The target was the C-terminal domain-containing tail fibre protein L0121 of bacteriophage 933W, possibly a single domain of it: MQSLTAQLRLGPADILESDENGIIPEQDRVITQVVILDTDKKLIQCVVRPLQILRADGTWENIGGMK

The starting design was an 88-residue helical minibinder: SSESLVEEATRIADRGARRLGEALREGADPEEVLRAHEEAAEGIREADELMAEDGPEEARRFFRRARERNDRFRELLLELVREARRAQ

Predicted starting complex, target first:
């Protein structure tokens, strides 16, 4: 049985690269790493993960799908 | 020096982001997550400010958008903290 206090965790990692304008795709994800691949080519890579909440029924659900 | 400025901003941002990832590896309550996120957001804010003066436009835009994303997540976390407090 889970505590009455909500529990949060990070879900699986995904790797995103910025485009030529420095834009990363919009997602309900948290940045957990930032790496420069090539400053001359303006390539920044980040690792993102969804933030998940443990529901009362014992399942983990991505935050952002809530509203 | 603009290359080394981007490297410094990235290192600052990456450090906070990794600490957030490590803090949430095993699960945490919303208040612990909020504190870890505020530390990561502080790193992103510092990187954004460092870029604002002499950063290349693409890096400035990247860190500005990362800061905006963190602000939205902070609002979400505050709501979850309020909900958790009501449930107690």
């Amino acid at each position: 049985m889970q505590s009455l206090t909500a529990q949060l965790r990070l879900g699986p990692a995904d790797i995103l690269e910025s485009d030529e304008n420095g834009i990363i795709p919009e997602q309900d994800r948290v940045i957990t790493q930032v790496v420069i691949l090539d400053t001359d080519k303006k390539l920044i890579q980040c690792v993102v993960r969804p933030l998940q909440i443990l529901r009362a029924d014992g399942t983990w659900e991505n935050i952002g799908g809530m509203k | 020096s603009s290359e080394s400025l981007v490297e410094e901003a990235t290192r600052i941002a990456d450090r906070g982001a990794r600490r957030l990832g490590e803090a949430l590896r095993e699960g945490a309550d919303p208040e612990e997550v909020l504190r870890a996120h505020e530390e990561a957001a502080e790193g992103i804010r510092e990187a954004d400010e460092l870029m604002a003066e002499d950063g290349p436009e693409e890096a400035r835009r990247f860190f500005r958008r990362a800061r905006e994303r963190n602000d939205r997540f902070r609002e979400l976390l505050l709501e979850l903290v309020r909900e958790a407090r009501r449930a107690q």

The site consisted of target strands and their neighbouring loops. The strands offered nonpolar side chains, including L8, L10, V30, V34, I44 and C46, along with backbone groups available for hydrogen bonding. The target loop from S18 to R29 added several polar and acidic residues. All structures and binding changes described here were predicted by computation, not observed in an experiment.

## Mutant 1: A17Q and G21V

The first mutant enlarged two small binder residues. A17, in a loop, lay against target I31 and T32, while G21, in helix 2, only grazed target L10 and T32. The predicted interface was about as good as that of the starting design, which remained the running best.

V21 rested on target L10 and T32, but Q17 kept only T32, and binder R18 and L20 lost contacts. Gains and losses may have cancelled.

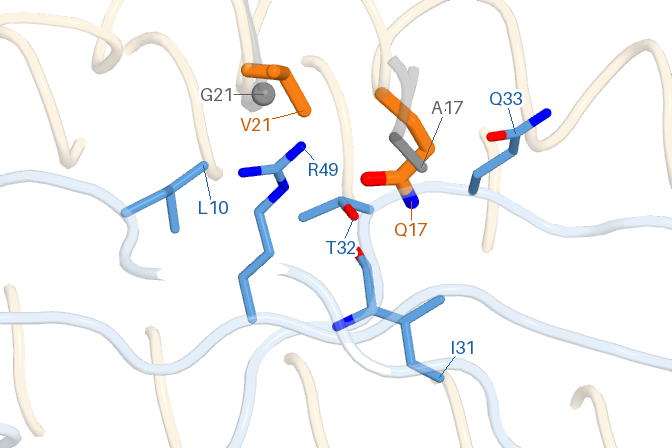
A17Q and G21V near target L10, I31, T32 and Q33, with old side chains in gray, new ones in orange and target residues in blue. Dashes in these pictures mark polar contacts in a single prediction; only those that persist from model to model count as bonds in the text.

## Mutant 2: D14N

Binder D14, in helix 1, touched target V34 and hydrogen-bonded to its backbone. D14N exchanged the acid for an amide of similar size. Predicted engagement of the target intensified, and this mutant became the running best.

N14 kept both interactions and also touched target Q33. Binder L24 and R69 gained hydrogen bonds to the target backbone, although some packing near the edit was lost. An amide can both donate and accept hydrogen bonds and costs less to bury than a charge, which may have suited this strand.

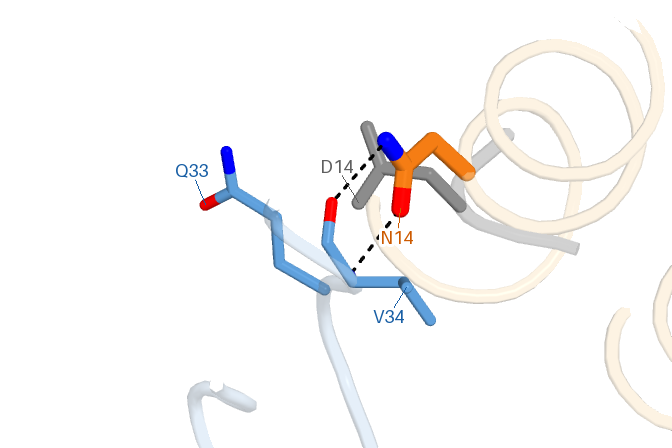
D14N beside target Q33 and V34.

## Mutant 3: A17I

A17I put a branched, nonpolar side chain in place of the loop alanine, which now touched only target T32. With this edit, binding was predicted to be poorer, so alanine stayed.

I17 reached target I31 as well as T32, while binder N14 lost its contact with target Q33. The added bulk may have disturbed its neighbour's fit.

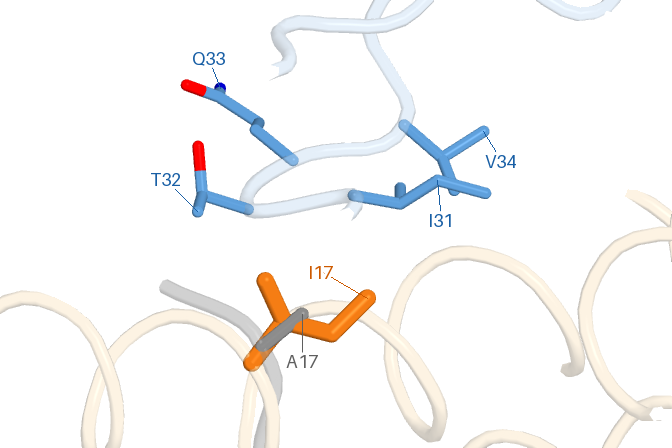
A17I alongside target I31, T32, Q33 and V34.

## Mutant 4: F62L

Binder F62, in helix 4, sat among target I24, V34, I44 and C46. F62L kept the position nonpolar but removed the ring. After this edit, predicted affinity was far lower, and F62 was retained.

The mutant could not be placed reliably on the target, so its contacts were unknown. Leucine was plausibly too small, or not flat enough, to fill this hydrophobic patch.

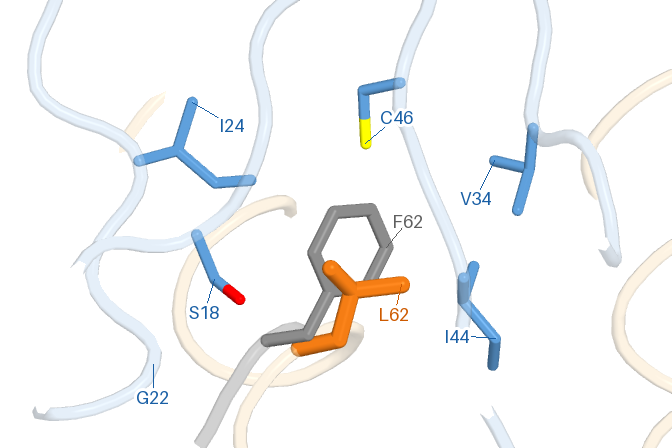
F62L among target I24, V34, I44 and C46.

## Mutant 5: N14M

N14M replaced the amide that touched target Q33 and V34 and bonded to the V34 backbone. As a result, much of the predicted affinity was lost, and the edit was dropped.

No dependable bound arrangement emerged. Methionine lacks the hydrogen-bonding ability of aspartate and asparagine, suggesting that the target backbone needed a polar partner here.

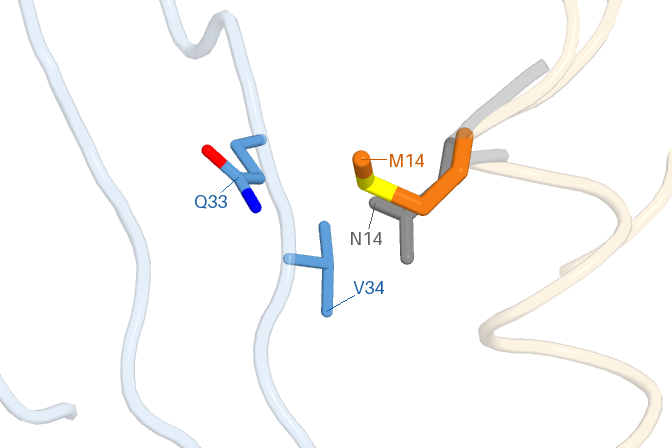
N14M next to target Q33 and V34.

## Mutant 6: E3A

Binder E3, near the start of helix 1, lay close to the like charge of target D40. E3A removed the binder's acid. The modelled interface was roughly equal to that of the running best, which stayed in place.

A3 made no lasting contact with the target. Any repulsion it relieved was probably weak, as is common where water screens charges at the rim of an interface.

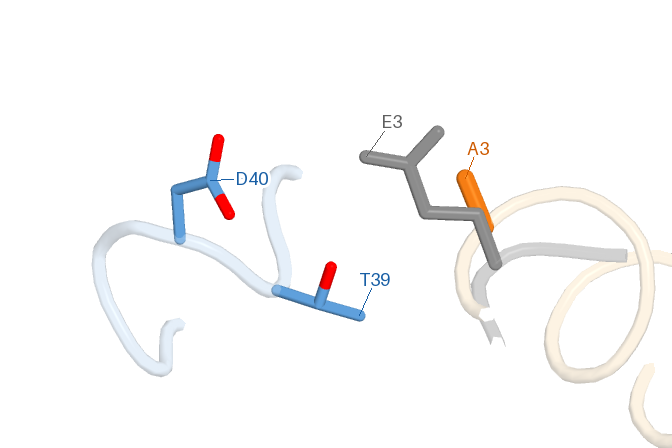
E3A near target T39 and D40.

## Mutant 7: P30Q

P30Q placed a flexible, polar residue at the start of helix 3, where proline rested on target A6 and L8. Computed engagement of the target waned, and proline was kept.

Q30 still touched target A6 and bonded to its backbone, but it left L8. The backbone hydrogen bond between binder L24 and target L10 also disappeared. The new bond apparently did not repay these losses.

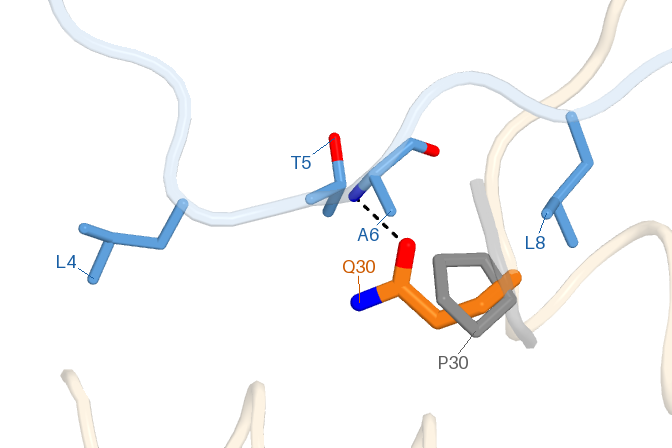
P30Q with target L4, T5, A6 and L8.

## Mutant 8: A17K and E58Q

A17K added a positive charge to the binder loop touching target T32, and E58Q neutralised a helix 4 residue lying against target K42. With both edits made, binding was expected to be better. They joined D14N in the running best.

K17 touched target T32 and Q33, and Q58 touched target K42 and I44. Binder V6 and F63 also met target L37, and binder P56 met target T39. The more positive overall charge may have suited the target's acidic loops, but this mutant alone could not divide the credit.

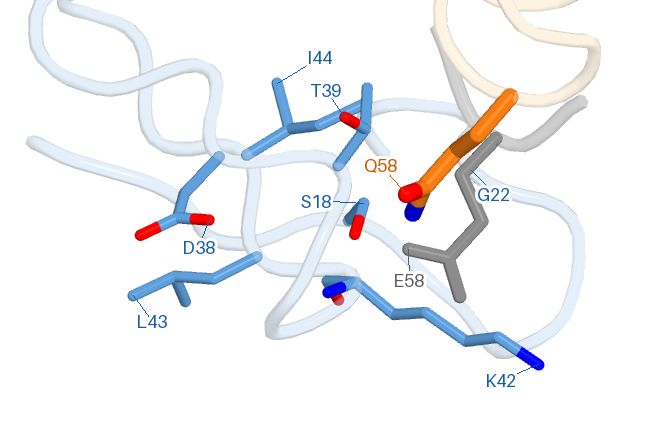
E58Q near target T39, K42, L43 and I44.

## Mutant 9: R72A

Binder R72, in helix 4, hydrogen-bonded to both the backbone and the side chain of target Q27. After R72A cut it back to a methyl group, modelled affinity was lower, so arginine remained.

A72 had no stable contact with the target. Binder R69 gained a bond to the backbone of target P25, but that seemingly could not replace R72's hold on the loop.

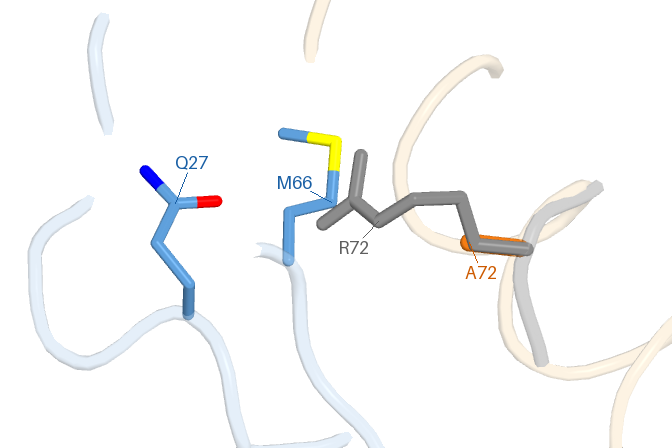
R72A facing target Q27 and M66.

## Mutant 10: F62H and A87K

Both edits lay in helix 4. F62 was surrounded by target I24, V34, L37, I44 and C46, whereas A87 only brushed target L4. The pair caused a large loss of predicted affinity, and neither edit was kept.

The complex was too uncertain to read contacts from. A smaller, polar ring in a nonpolar patch was the likelier cause, given the result for F62L, although A87K was not tested alone.

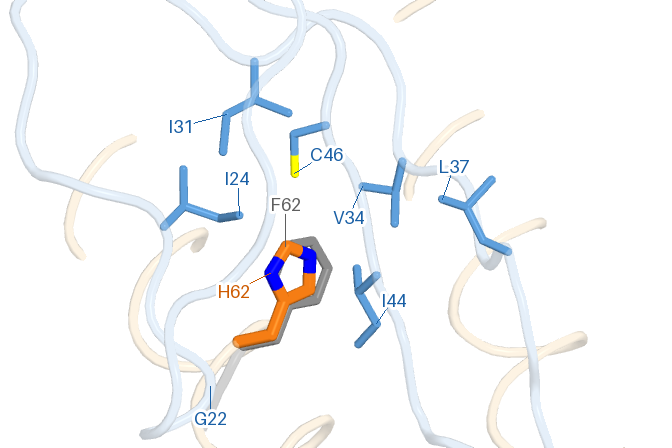
F62H amid target I24, V34, L37, I44 and C46.

## Mutant 11: F62Y

F62Y preserved the ring that contacted target I24, V34, L37, I44 and C46, adding only a hydroxyl. The predicted interface was far worse than that of the running best, and the edit was discarded.

Again, no trustworthy placement was found. The patch may have had neither room for the hydroxyl nor a hydrogen-bonding partner for it.

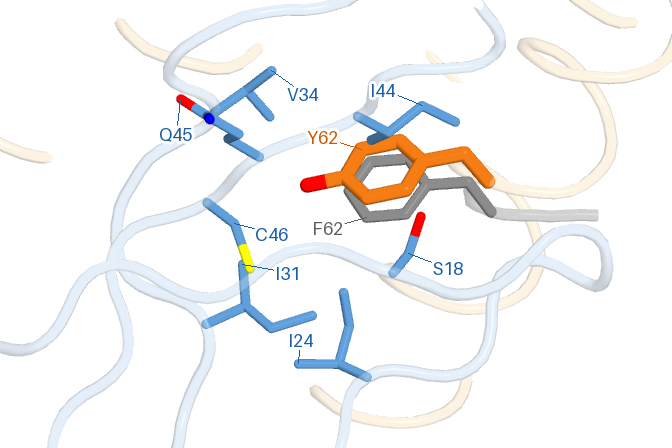
F62Y with target I24, I31, V34, I44 and C46.

## Mutant 12: Q58E

Q58E restored the original acid where glutamine touched target K42 and I44, leaving binder K17 in place. Predicted engagement weakened, so Q58 stayed.

E58 touched target K42 but no longer I44. This reversal isolated one of the edits in mutant 8 and showed that glutamine contributed in its own right. A neutral amide probably sat more easily against the isoleucine than a carboxylate did, even with a lysine nearby.

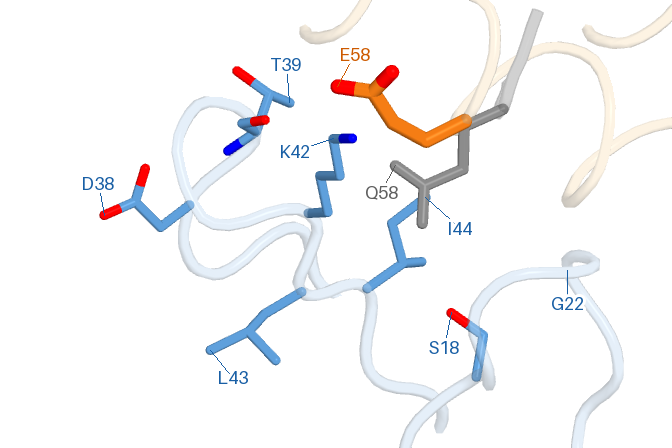
Q58E near target D38, T39, K42 and I44.

## Mutant 13: L24M and F62Y

L24M changed a helix 2 residue resting on target L10, and F62Y again added a hydroxyl within the patch around target V34 and I44. With these edits, binding was predicted to be far poorer, and the running best was unchanged.

M24 touched target R9 and L10. Y62 kept target I24, V34 and I44 but lost L37 and C46, supporting the idea that tyrosine could not sit as phenylalanine did. L24M offered no rescue.

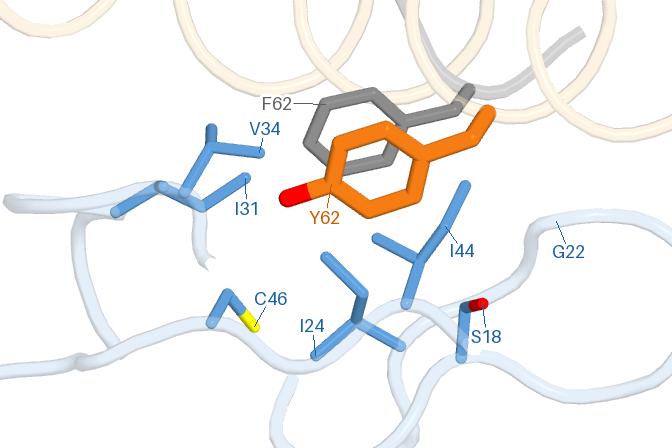
F62Y in the double mutant, with target I24, V34, I44 and C46.

## Mutant 14: A59I and F73T

In helix 4, A59I enlarged a residue that scarcely reached target L37 and T39. F73T shrank one that spread across target D28, R29, V30, L51 and G64. Predicted affinity was essentially neither gained nor lost, and the pair was not carried forward.

I59 settled against target T39 and I44, and binder Q58 gained contacts with target D19 and E20, while T73 only skimmed target V30. One edit may have offset the other, or both may have mattered little.

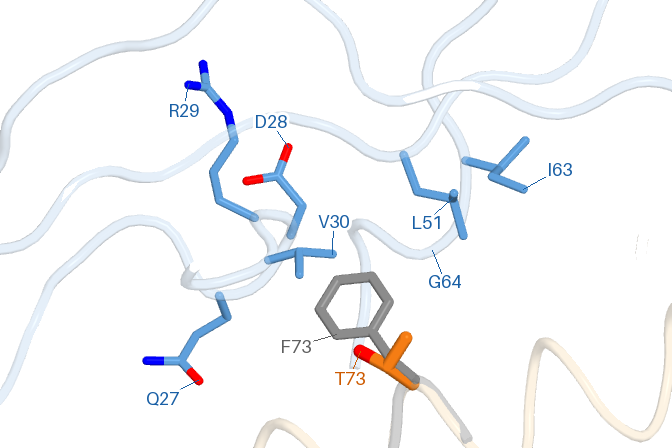
F73T opposite target D28, R29, V30, L51 and G64.

## Mutant 15: L20F and L24F

L20F and L24F replaced two helix 2 leucines, both touching target L10, with aromatic residues. Afterwards, computed affinity was about the same, and the leucines stayed.

F20 contacted target L10 and V30, while F24 traded packing on L10 for a bond between backbones. Binder D29 also bonded to target Q7. The contacts did not explain why these additions brought no benefit.

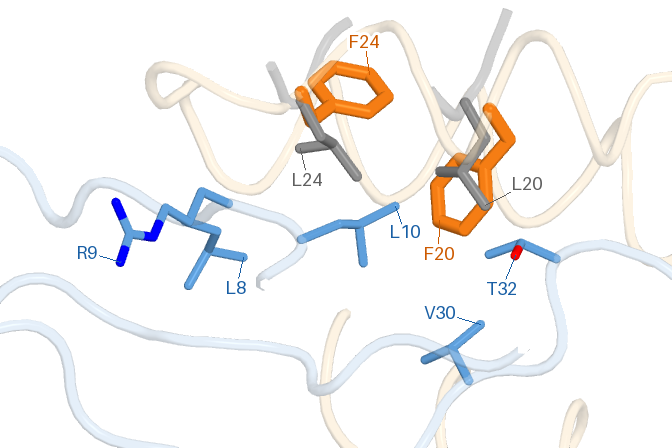
L20F and L24F beside target L8, R9, L10 and V30.

## Mutant 16: N14R

Binder N14 still touched target V34 and bonded to its backbone. N14R introduced a longer, positively charged hydrogen-bond donor. The predicted interface was better than that of the running best, so R14 was carried forward with K17 and Q58.

R14 bonded to the backbone of target V35 and, through its own backbone, to target Q33. Binder A13 gained packing and a backbone-to-backbone bond with target V34, and binder H37 reached target V30. Binder T10, F62 and R72 each gave up some contact. More extensive hydrogen bonding along the strand probably outweighed those losses. Length alone was an unlikely explanation, given how methionine had fared.

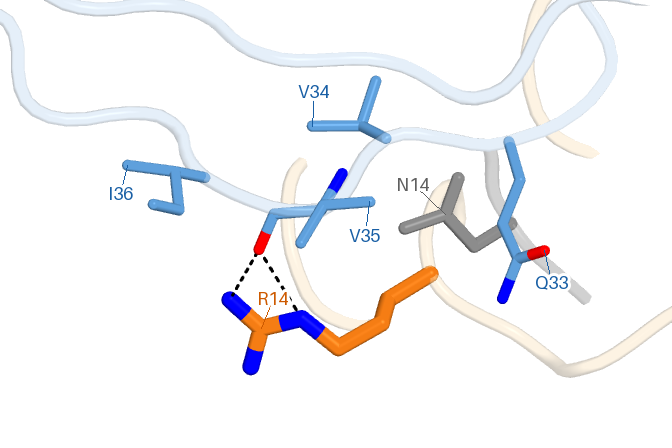
N14R along target Q33, V34, V35 and I36, with the old binder laid onto the new pose.

## Mutant 17: G16H

G16H added a ring at a binder loop position that only grazed target Q33. Modelled engagement persisted almost unchanged, and glycine was retained.

H16 made similarly faint contact with target Q33, suggesting that its side chain found little to interact with.

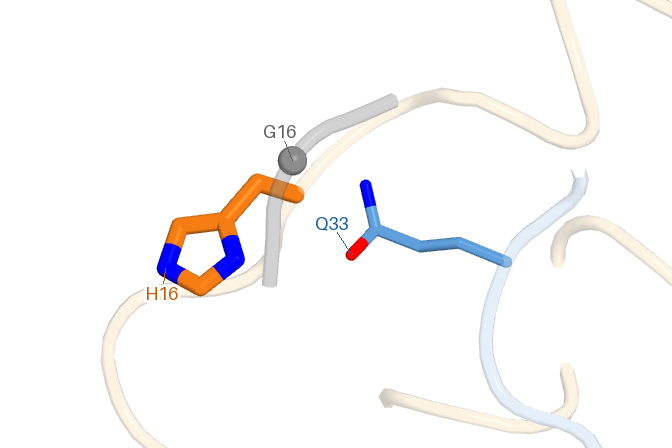
G16H near target Q33.

## Mutant 18: R15Q and F63Y

R15Q neutralised a loop residue that hardly reached target Q33. F63Y added a hydroxyl to a helix 4 ring lying on target V34 and L37. With both made, binding was expected to be comparable, and neither was adopted.

Both residues kept their previous contacts, while binder T10, L20 and Q58 gained some packing. Position 63 apparently had room for a hydroxyl that neighbouring position 62 lacked.

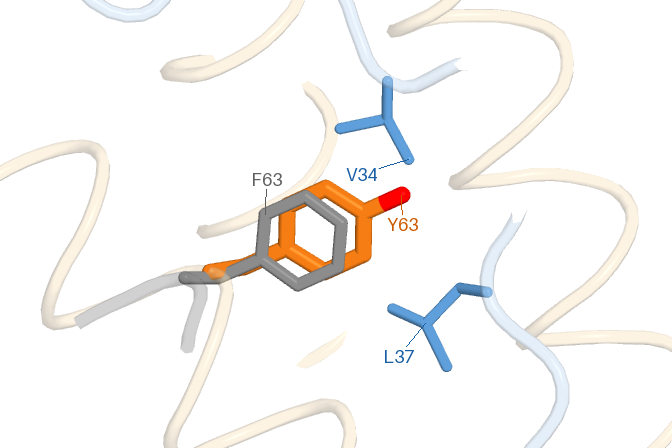
F63Y against target V34 and L37.

## The resulting design

The overall best was mutant 16, which differed from the start by D14R, A17K and E58Q: SSESLVEEATRIARRGKRRLGEALREGADPEEVLRAHEEAAEGIREADELMAEDGPEQARRFFRRARERNDRFRELLLELVREARRAQ

It was predicted to bind far better than the starting design, and its interface was modelled with confidence.

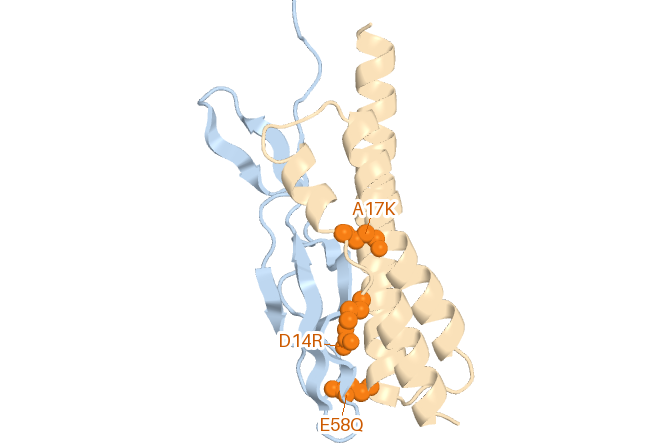
The whole final complex, with the target in pale blue, the binder in pale orange and the side chains that differ from the start as orange spheres.

The predictions favoured phenylalanine at binder position 62, seated against target V34, I44 and C46. Around it, they favoured polar side chains matched to their surroundings. Arginine did best at binder position 14, bonding to the target strand's backbone, and arginine at 72 held the loop at target Q27. Neutral glutamine suited position 58 beside target K42 and I44, and proline suited position 30 against target L8. Lysine at binder position 17 was compatible, though its own benefit was never isolated.

The changes to avoid, by these predictions, were a smaller or more polar residue at binder position 62, methionine at 14, an acid at 14 or 58, isoleucine at 17, glutamine at 30 and truncation at 72. Edits at the rim and larger rings on helix 2 brought no clear gain. The modelled target rewarded a close nonpolar fit around binder F62, flanked by hydrogen bonds to its exposed backbone.